Student: Which surface does the antibody Fv cover on this DUF2922 domain-containing protein from Facklamia lactis?

Target: MNPQTVLELQFRDGAGKARKITVKNPSEGLTAPATYEATQAIIGSDLFFSEEGTDLYAEALGARYVTRSKQEIFNAETYQPA

Starting Fv: VH: QVQLVQSGAEVKKPGSSVKVSCKASGGLVKVQGISWVRQAPGQGLEWMGWIFLLLDMTNYAQKFQGRVIITADESSNTAYMELNSLKSEDTAVYYCAKKERIPDSSSPSGKFIVVDIWGQGTMVTVSS VL: DIVLTQTPLSLPVSLGDQASISCRSSQSLSSSDALSRFHWYLQKPGQSPKLLIYKVSNRLSGVPDRFSGSGSGTDFTLKISRVEAEDLGVYFCSQSQRGGRRTFGAGTKLELK

Here is the predicted structure of the unmutated complex.
């Protein structure tokens, strides 16, 4: 797995706003059924609520792998302007 | 449906440790919330702890904090409960369980309710 | 933690009797969310607990209509209108708190006189 890759589990909270959980170093190739099941386990756990008691994860919206990459254009230690 | 199959009965001496396994089939253990509950002979049920491997989360009942270690192994699709420093009062049947969603027949919108699905239980006897 | 107190702990019956099992909660369970996590289980000898009634009063598929659950607040009741041999065993009430913890009553053993 690319070390810059995370799994995002996407939710709507009890107030209707978008929320997400980011999983670092995720298993590769998690399927739609597997990620859906994970979102349902989180929703059903009752572990995640605001100080006001609102569910932070009430409805599953989706799951995706997200990879970030960097392309270095210059490095000041090695770049010498003409 | 996910099914949970536990390891066989064990006889242990006081002061030793036991590790009970709970193999999932029909689904990935990594995406299950697996609970451990025990029942001493003639007694009620006692929640011990819970694991959700995907988020690397565990939660233990205060009574067992420091003596119980709950783990899960993705490659074998198995959850484990280890109880250390065994005493005779730890003699019990140990169950793993997961939450399952079933249709809520009392809801016109077809909502779901969360219930528990249990393994078959593992008898652990602690005697000298 | 919420303590569930069941009475009686032992309930000797003859087949065909009506049985009534009480479960009292140490804290009121009045919200629909709290009631949705209040369940009854039956554990037959040598078996794991099986869900019987969920959300206070709803029978799981395959549970005979002689079983009924009721209650709110601190007082909950499971009734069996006509006890049959297959109903013998230990009945547990249960509830789940936020944080994923589930607590159980001590159980009521339904047994023959």

Tutor: Mainly the helix from Ala34 to Ser45 and the following loop through Asp55, plus strand residues Ile21 and Val23. H: and L: mark the binder's heavy and light chains, each numbered sequentially; target residues have no prefix. All structures and outcomes here are computed, not measured.

Student: H:Gly33 grazes Ala41, L:Gly99 makes a backbone hydrogen bond with Asp46, and L:Gly100 brushes that loop. Do H:Gly33→Thr, L:Gly99→Asp and L:Gly100→Ser make a stronger binder?

Tutor: No, a weaker one is predicted, with no reliable pose. Aspartate beside Asp46 may be repelled, or the light-chain loop may need glycine's flexibility.

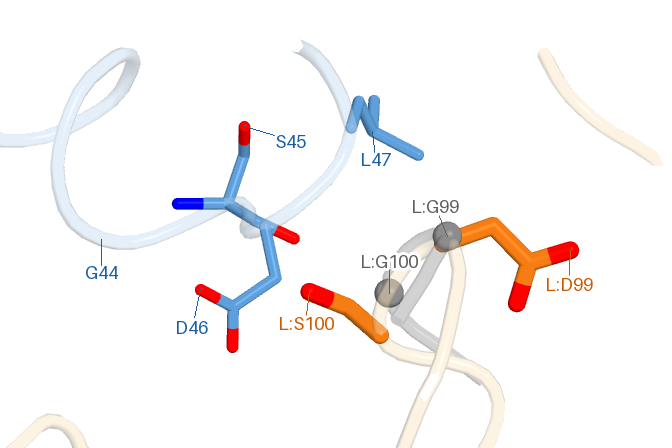
L:Gly99→Asp and L:Gly100→Ser overlaid near Asp46 and Leu47, with old side chains gray, new ones orange and target residues blue. Dashes in these pictures mark polar contacts in a single prediction; only those that persist from model to model count as bonds in the text.

Student: H:Leu28 skims Leu30 and Ala34. Is H:Leu28→Tyr with L:Gly100→Glu likely to make the binder stickier?

Tutor: No, it is likely unchanged. Both new side chains only graze the target, and L:Gly99 loses its hydrogen bond. Glycine seems dispensable at L:100.

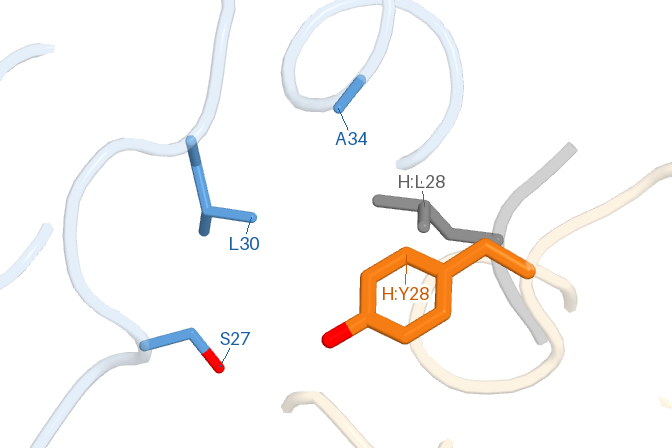
H:Leu28→Tyr near Ser27, Leu30 and Ala34.

Student: H:Leu54 packs against Val23; L:Arg98 touches Phe49, hydrogen-bonds to Gly53's backbone and pairs with Asp55. Do H:Leu54→Met and L:Arg98→Leu raise binding?

Tutor: They lower it in the prediction, leaving the pose uncertain. Leucine cannot make arginine's polar bonds, though methionine may also fit poorly.

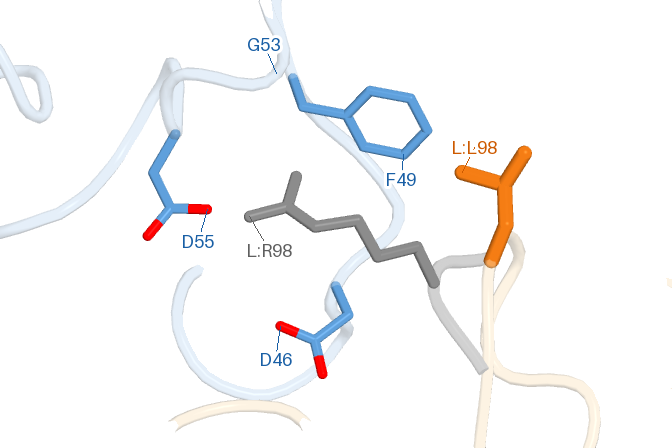
L:Arg98→Leu overlaid near Phe49, Gly53 and Asp55.

Student: H:Val114 rests on Gly44, and L:Arg37 forms a salt bridge with Asp46. Do H:Val114→Asn, L:Arg37→Lys and L:Arg98→Asn improve complementarity?

Tutor: No, predicted binding holds level. Both salt bridges go, but H:Asn114 hydrogen-bonds to the backbone of Gln40 and Ile43, and L:Ser96 to Asp46, perhaps compensating. L:Asn98 still touches Phe49.

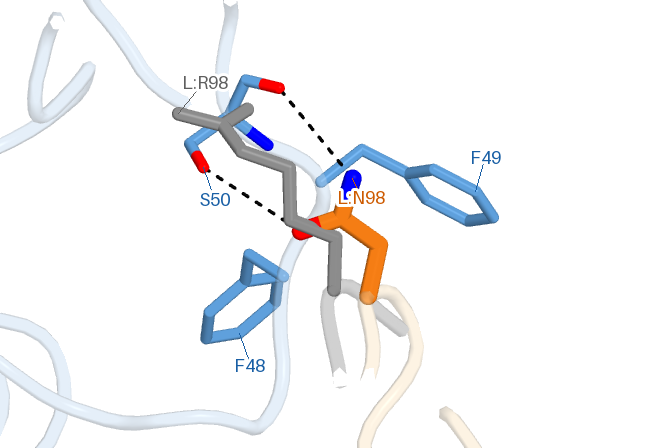
L:Arg98→Asn near Phe48, Phe49 and Ser50.

Student: H:Val31 lies against Glu37 and Ala38, and H:Phe52 against Ala38, Ala41 and Ile42. What's the likely effect of H:Val31→Ile with H:Phe52→Gln?

Tutor: Likely a loss in binding, without a dependable pose. I suspect polar glutamine covers that hydrophobic helix face poorly.

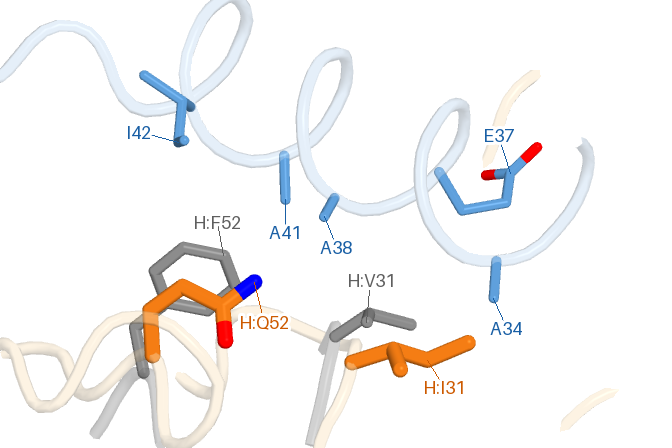
H:Val31→Ile and H:Phe52→Gln beside Glu37, Ala38, Ala41 and Ile42.

Student: H:Arg101 touches and hydrogen-bonds to Gln40. Is a mutant with H:Arg101→Lys and L:Arg37→Phe stronger?

Tutor: No, it is predicted to be weaker, with no settled pose. Phenylalanine, unlike the lysine tolerated earlier at L:37, offers Asp46 no positive charge, which may matter.

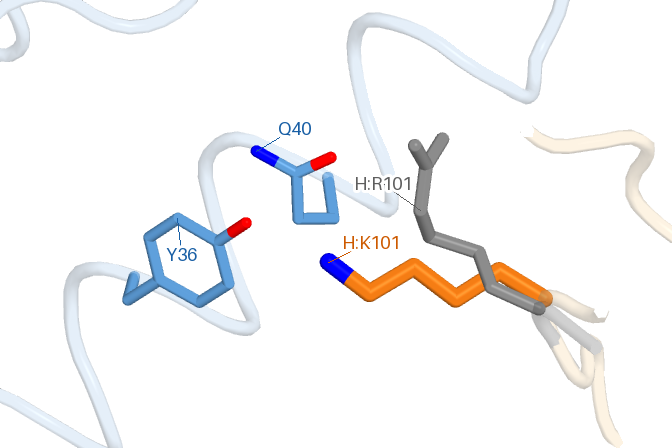
H:Arg101→Lys overlaid near Tyr36 and Gln40.

Student: H:Ile113 and H:Asp116, in CDR-H3, make no steady contact. Are H:Ile113→Tyr and H:Asp116→Ser likely to make it stickier?

Tutor: Yes, likely stickier, and this becomes the current lead. H:Tyr113 packs against Gln40 as H:Arg101 lets go, while H:Lys99 bonds to Gly44's backbone and Asp46. The ring's reach and the removal of an acid facing an acidic target could both help.

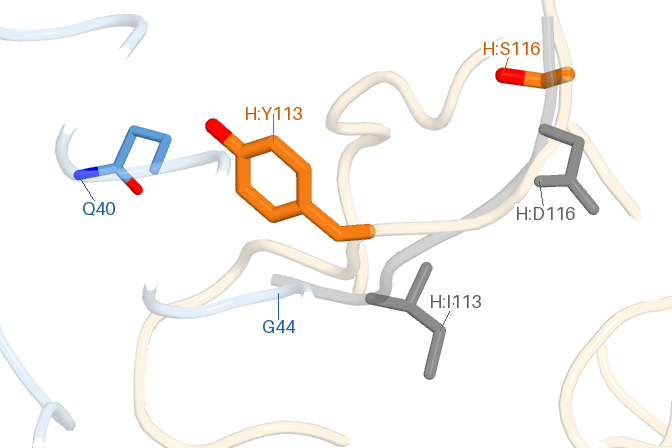
H:Ile113→Tyr and H:Asp116→Ser, with Gln40 and Gly44.

Student: H:Leu54 still meets Val23, and L:Arg98 meets Phe49 and Gly53. Do H:Leu54→Ala and L:Arg98→Asn raise binding?

Tutor: No, predicted binding falls sharply and no clear pose emerges. Asparagine was tolerated at L:98 in another combination, so suspicion falls on alanine being too short for Val23.

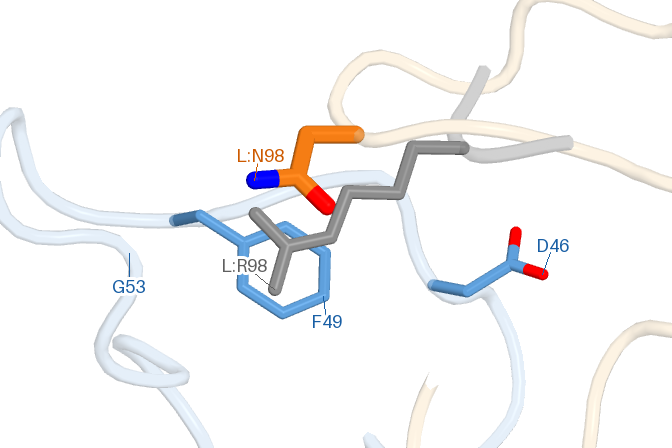
L:Arg98→Asn near Asp46, Phe49 and Gly53.

Student: H:Gly27 has no steady contact. Does H:Gly27→Ala with H:Leu54→Asp, opposite Val23, improve complementarity?

Tutor: No, modelled binding worsens greatly, and the placement is unreliable. Burying a charge against valine is probably costly.

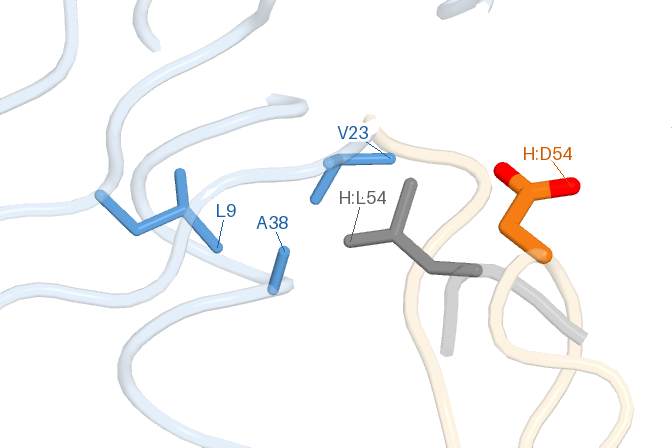
H:Leu54→Asp overlaid near Leu9, Val23 and Ala38.

Student: Neither H:Val115 nor L:Arg102 steadily touches the target. What should I expect from H:Val115→Ile with L:Arg102→Tyr?

Tutor: Likely a large gain in binding, so both join the current lead. Neither new residue makes steady contact, but H:Tyr113 now reaches Ile43, H:Lys111 hydrogen-bonds to Tyr36, and H:Arg101 returns to Gln40, although H:Lys99 releases Asp46. The effect seems indirect, perhaps through CDR-H3's shape.

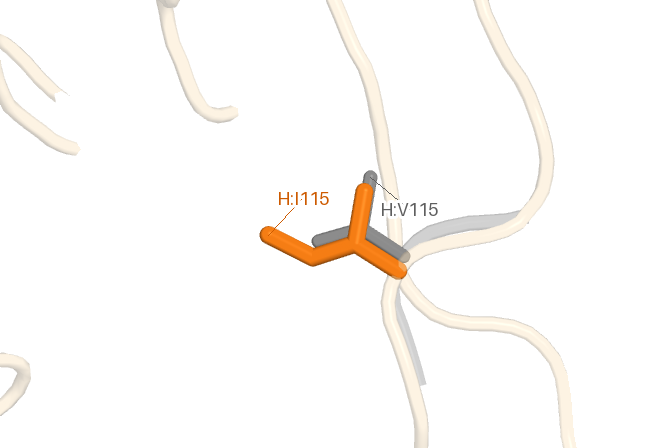
H:Val115→Ile, with no target residue close enough to draw.

Student: Besides those contacts, H:Arg101 pairs with Glu37, and H:Tyr113 hydrogen-bonds to Gln40. Do H:Arg101→Glu, H:Lys111→Pro and H:Tyr113→Phe give a stronger binder?

Tutor: No, a far weaker one is predicted. The salt bridge and both hydrogen bonds vanish, and H:Phe113 keeps Gln40 and Gly44 but not Ile43. Glu37 may also repel the new glutamate; the causes cannot be separated.

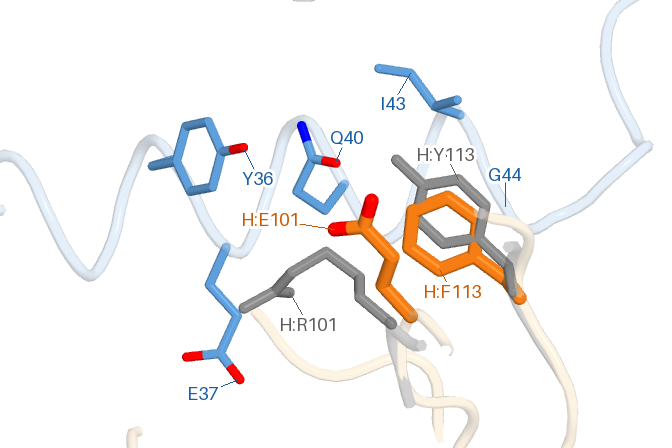
H:Tyr113→Phe and H:Arg101→Glu near Glu37, Gln40, Ile43 and Gly44.

Student: H:Phe52 and H:Tyr113 cover the helix, and H:Leu55 touches Ile21 and Ile42. Would H:Phe52→Gln, H:Leu55→Glu and H:Tyr113→Val make it stickier?

Tutor: No, likely much less sticky, with no trustworthy pose. Losing both rings and putting a charge against isoleucines plausibly undoes the hydrophobic packing.

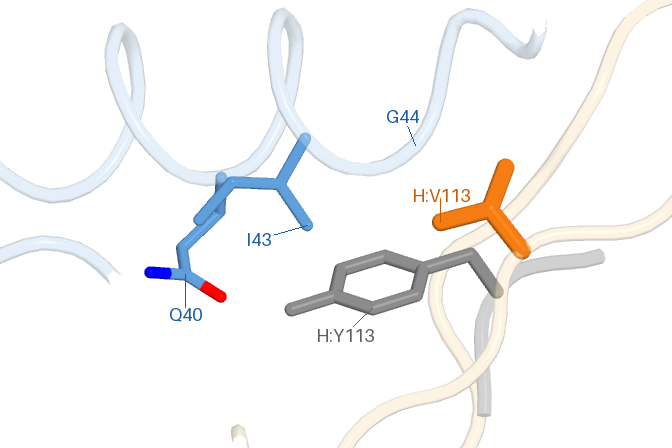
H:Tyr113→Val near Gln40, Ile43 and Gly44.

Student: H:Val31 touches Ala34, Glu37 and Ala38, H:Gly33 grazes Ala41, and H:Thr58 has no steady partner. Do H:Val31→Met, H:Gly33→Leu and H:Thr58→Ala raise binding?

Tutor: They do in the prediction, and the current lead takes all three. H:Met31 packs against Leu30 and Ala38, H:Leu33 against Ser45 and Leu47, and H:Leu55 gains Phe48; H:Ala58 stays clear. Longer hydrophobic side chains probably fill unused space, outweighing some packing lost nearby.

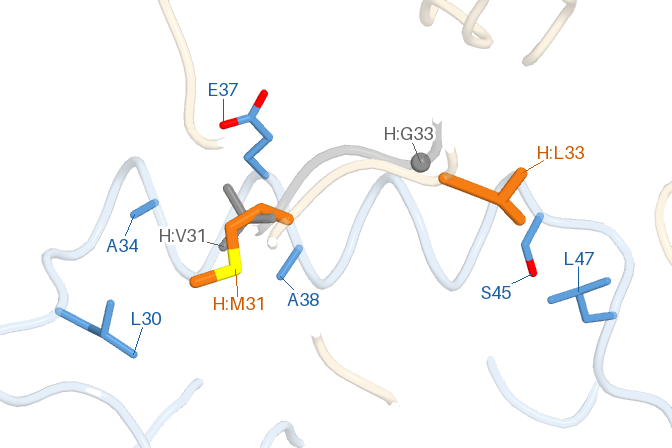
H:Val31→Met and H:Gly33→Leu among Leu30, Ala38, Ser45 and Leu47.

Student: H:Leu53, H:Ser105 and H:Pro108 lack steady contacts. Do H:Leu53→Pro, H:Ser105→Asp and H:Pro108→Gly improve the fit?

Tutor: No, computed binding is about the same. None gains a contact, and H:Lys111 loses its bond to Tyr36, apparently at little cost.

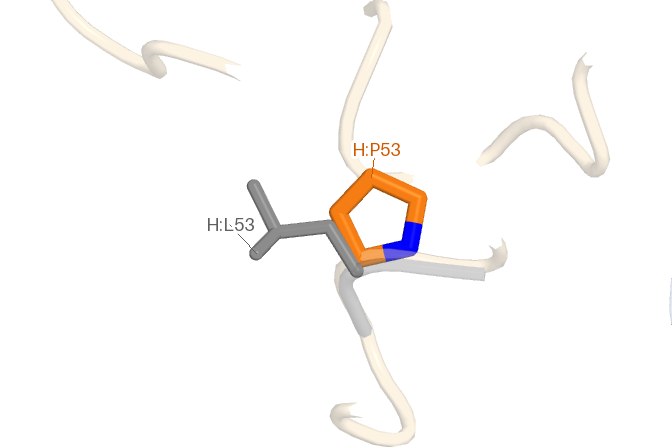
H:Leu53→Pro, with no target residue close enough to draw.

Student: H:Glu100 and L:Ser31 also sit clear of the target. What's the likely effect of H:Glu100→Gln with L:Ser31→Asp?

Tutor: Likely no real change. Both remain out of contact, so moving the negative charge seems to matter little.

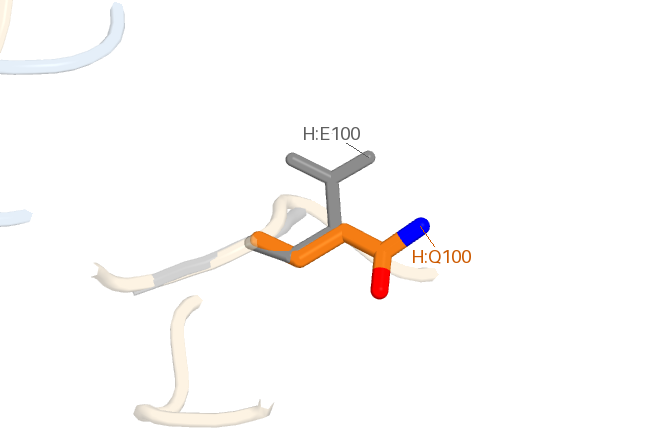
H:Glu100→Gln, with no target residue close enough to draw.

Student: H:Lys30 only brushes Ser27. Is H:Lys30→Val with H:Pro108→Gly stronger than the current lead?

Tutor: No, it is predicted to be equivalent. Neither replacement makes steady contact, and that light touch was probably worth little.

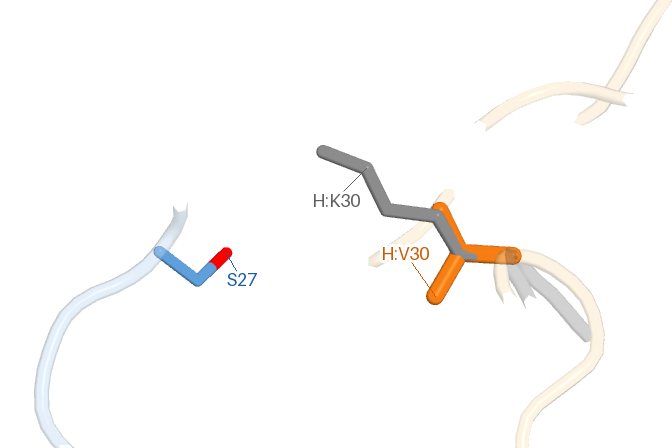
H:Lys30→Val near Ser27.

Student: Would H:Lys30→Val make it stickier alongside H:Ser106→Asp and L:Val56→Ala, two positions without steady contacts?

Tutor: No, binding is likely unchanged. H:Arg101 settles against Gln40, but none of the substituted residues engages the target.

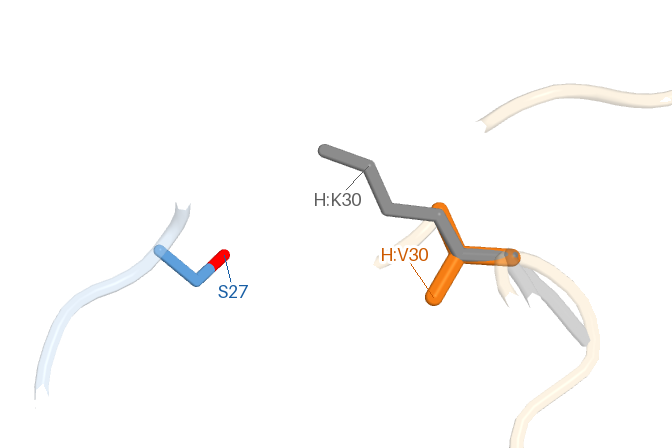
H:Lys30→Val beside Ser27.

Student: H:Leu33 covers Ser45 and Leu47, and H:Tyr113 covers Gln40, Ile43 and Gly44, with a hydrogen bond to Gln40. Do H:Leu33→Gly and H:Tyr113→Phe raise binding?

Tutor: They don't; predicted binding drops. Phenylalanine keeps the packing but loses the hydrogen bond, glycine only grazes Ala41, and H:Leu55 leaves Phe48. Either substitution could be responsible.

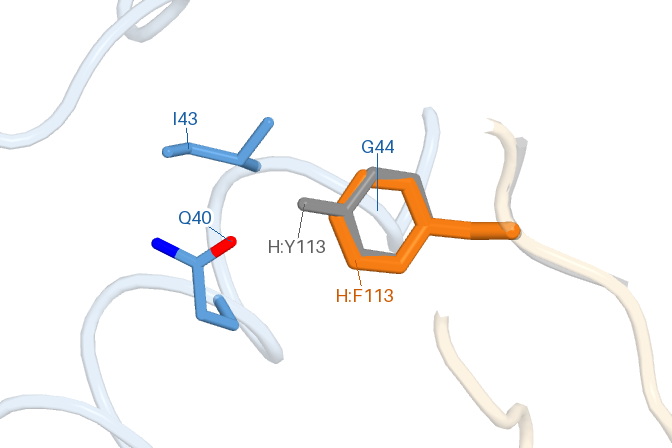
H:Tyr113→Phe against Gln40, Ile43 and Gly44.

Student: Which design comes out best overall?

Tutor: The current lead, carrying H:Val31→Met, H:Gly33→Leu, H:Thr58→Ala, H:Ile113→Tyr, H:Val115→Ile, H:Asp116→Ser and L:Arg102→Tyr. It is predicted to bind far better than the starting Fv, with a confidently modelled interface.

Final Fv: VH: QVQLVQSGAEVKKPGSSVKVSCKASGGLVKMQLISWVRQAPGQGLEWMGWIFLLLDMANYAQKFQGRVIITADESSNTAYMELNSLKSEDTAVYYCAKKERIPDSSSPSGKFYVISIWGQGTMVTVSS VL: DIVLTQTPLSLPVSLGDQASISCRSSQSLSSSDALSRFHWYLQKPGQSPKLLIYKVSNRLSGVPDRFSGSGSGTDFTLKISRVEAEDLGVYFCSQSQRGGRYTFGAGTKLELK

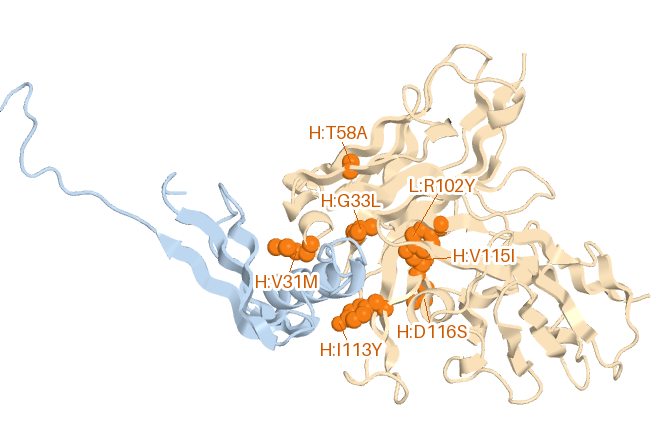
The final complex, with the target pale blue, the binder pale orange and side chains that differ from the start as orange spheres.

Student: So what does this target want from a binder?

Tutor: The predictions favor broad hydrophobic cover: methionine at H:31 against Leu30 and Ala38, leucine at H:33 and tryptophan at H:50 against Leu47, phenylalanine at H:52 over Ala41 and Ile42, leucine at H:54 on Val23, and leucine at H:55 and methionine at H:57 on Phe48. Tyrosine at H:113 both packs on the helix and hydrogen-bonds to Gln40, and the pair H:Ile115 and L:Tyr102 seems to help indirectly.

The acidic loop appears to suit arginines at L:37 and L:98, facing Asp46 and Asp55, though one mutant replaces both without a predicted loss. The predictions argue against shrinking H:54, putting polar or charged residues at H:52, H:54 or H:55, and placing acids at H:101 or L:99. Because every substitution comes with others, these preferences remain inferences.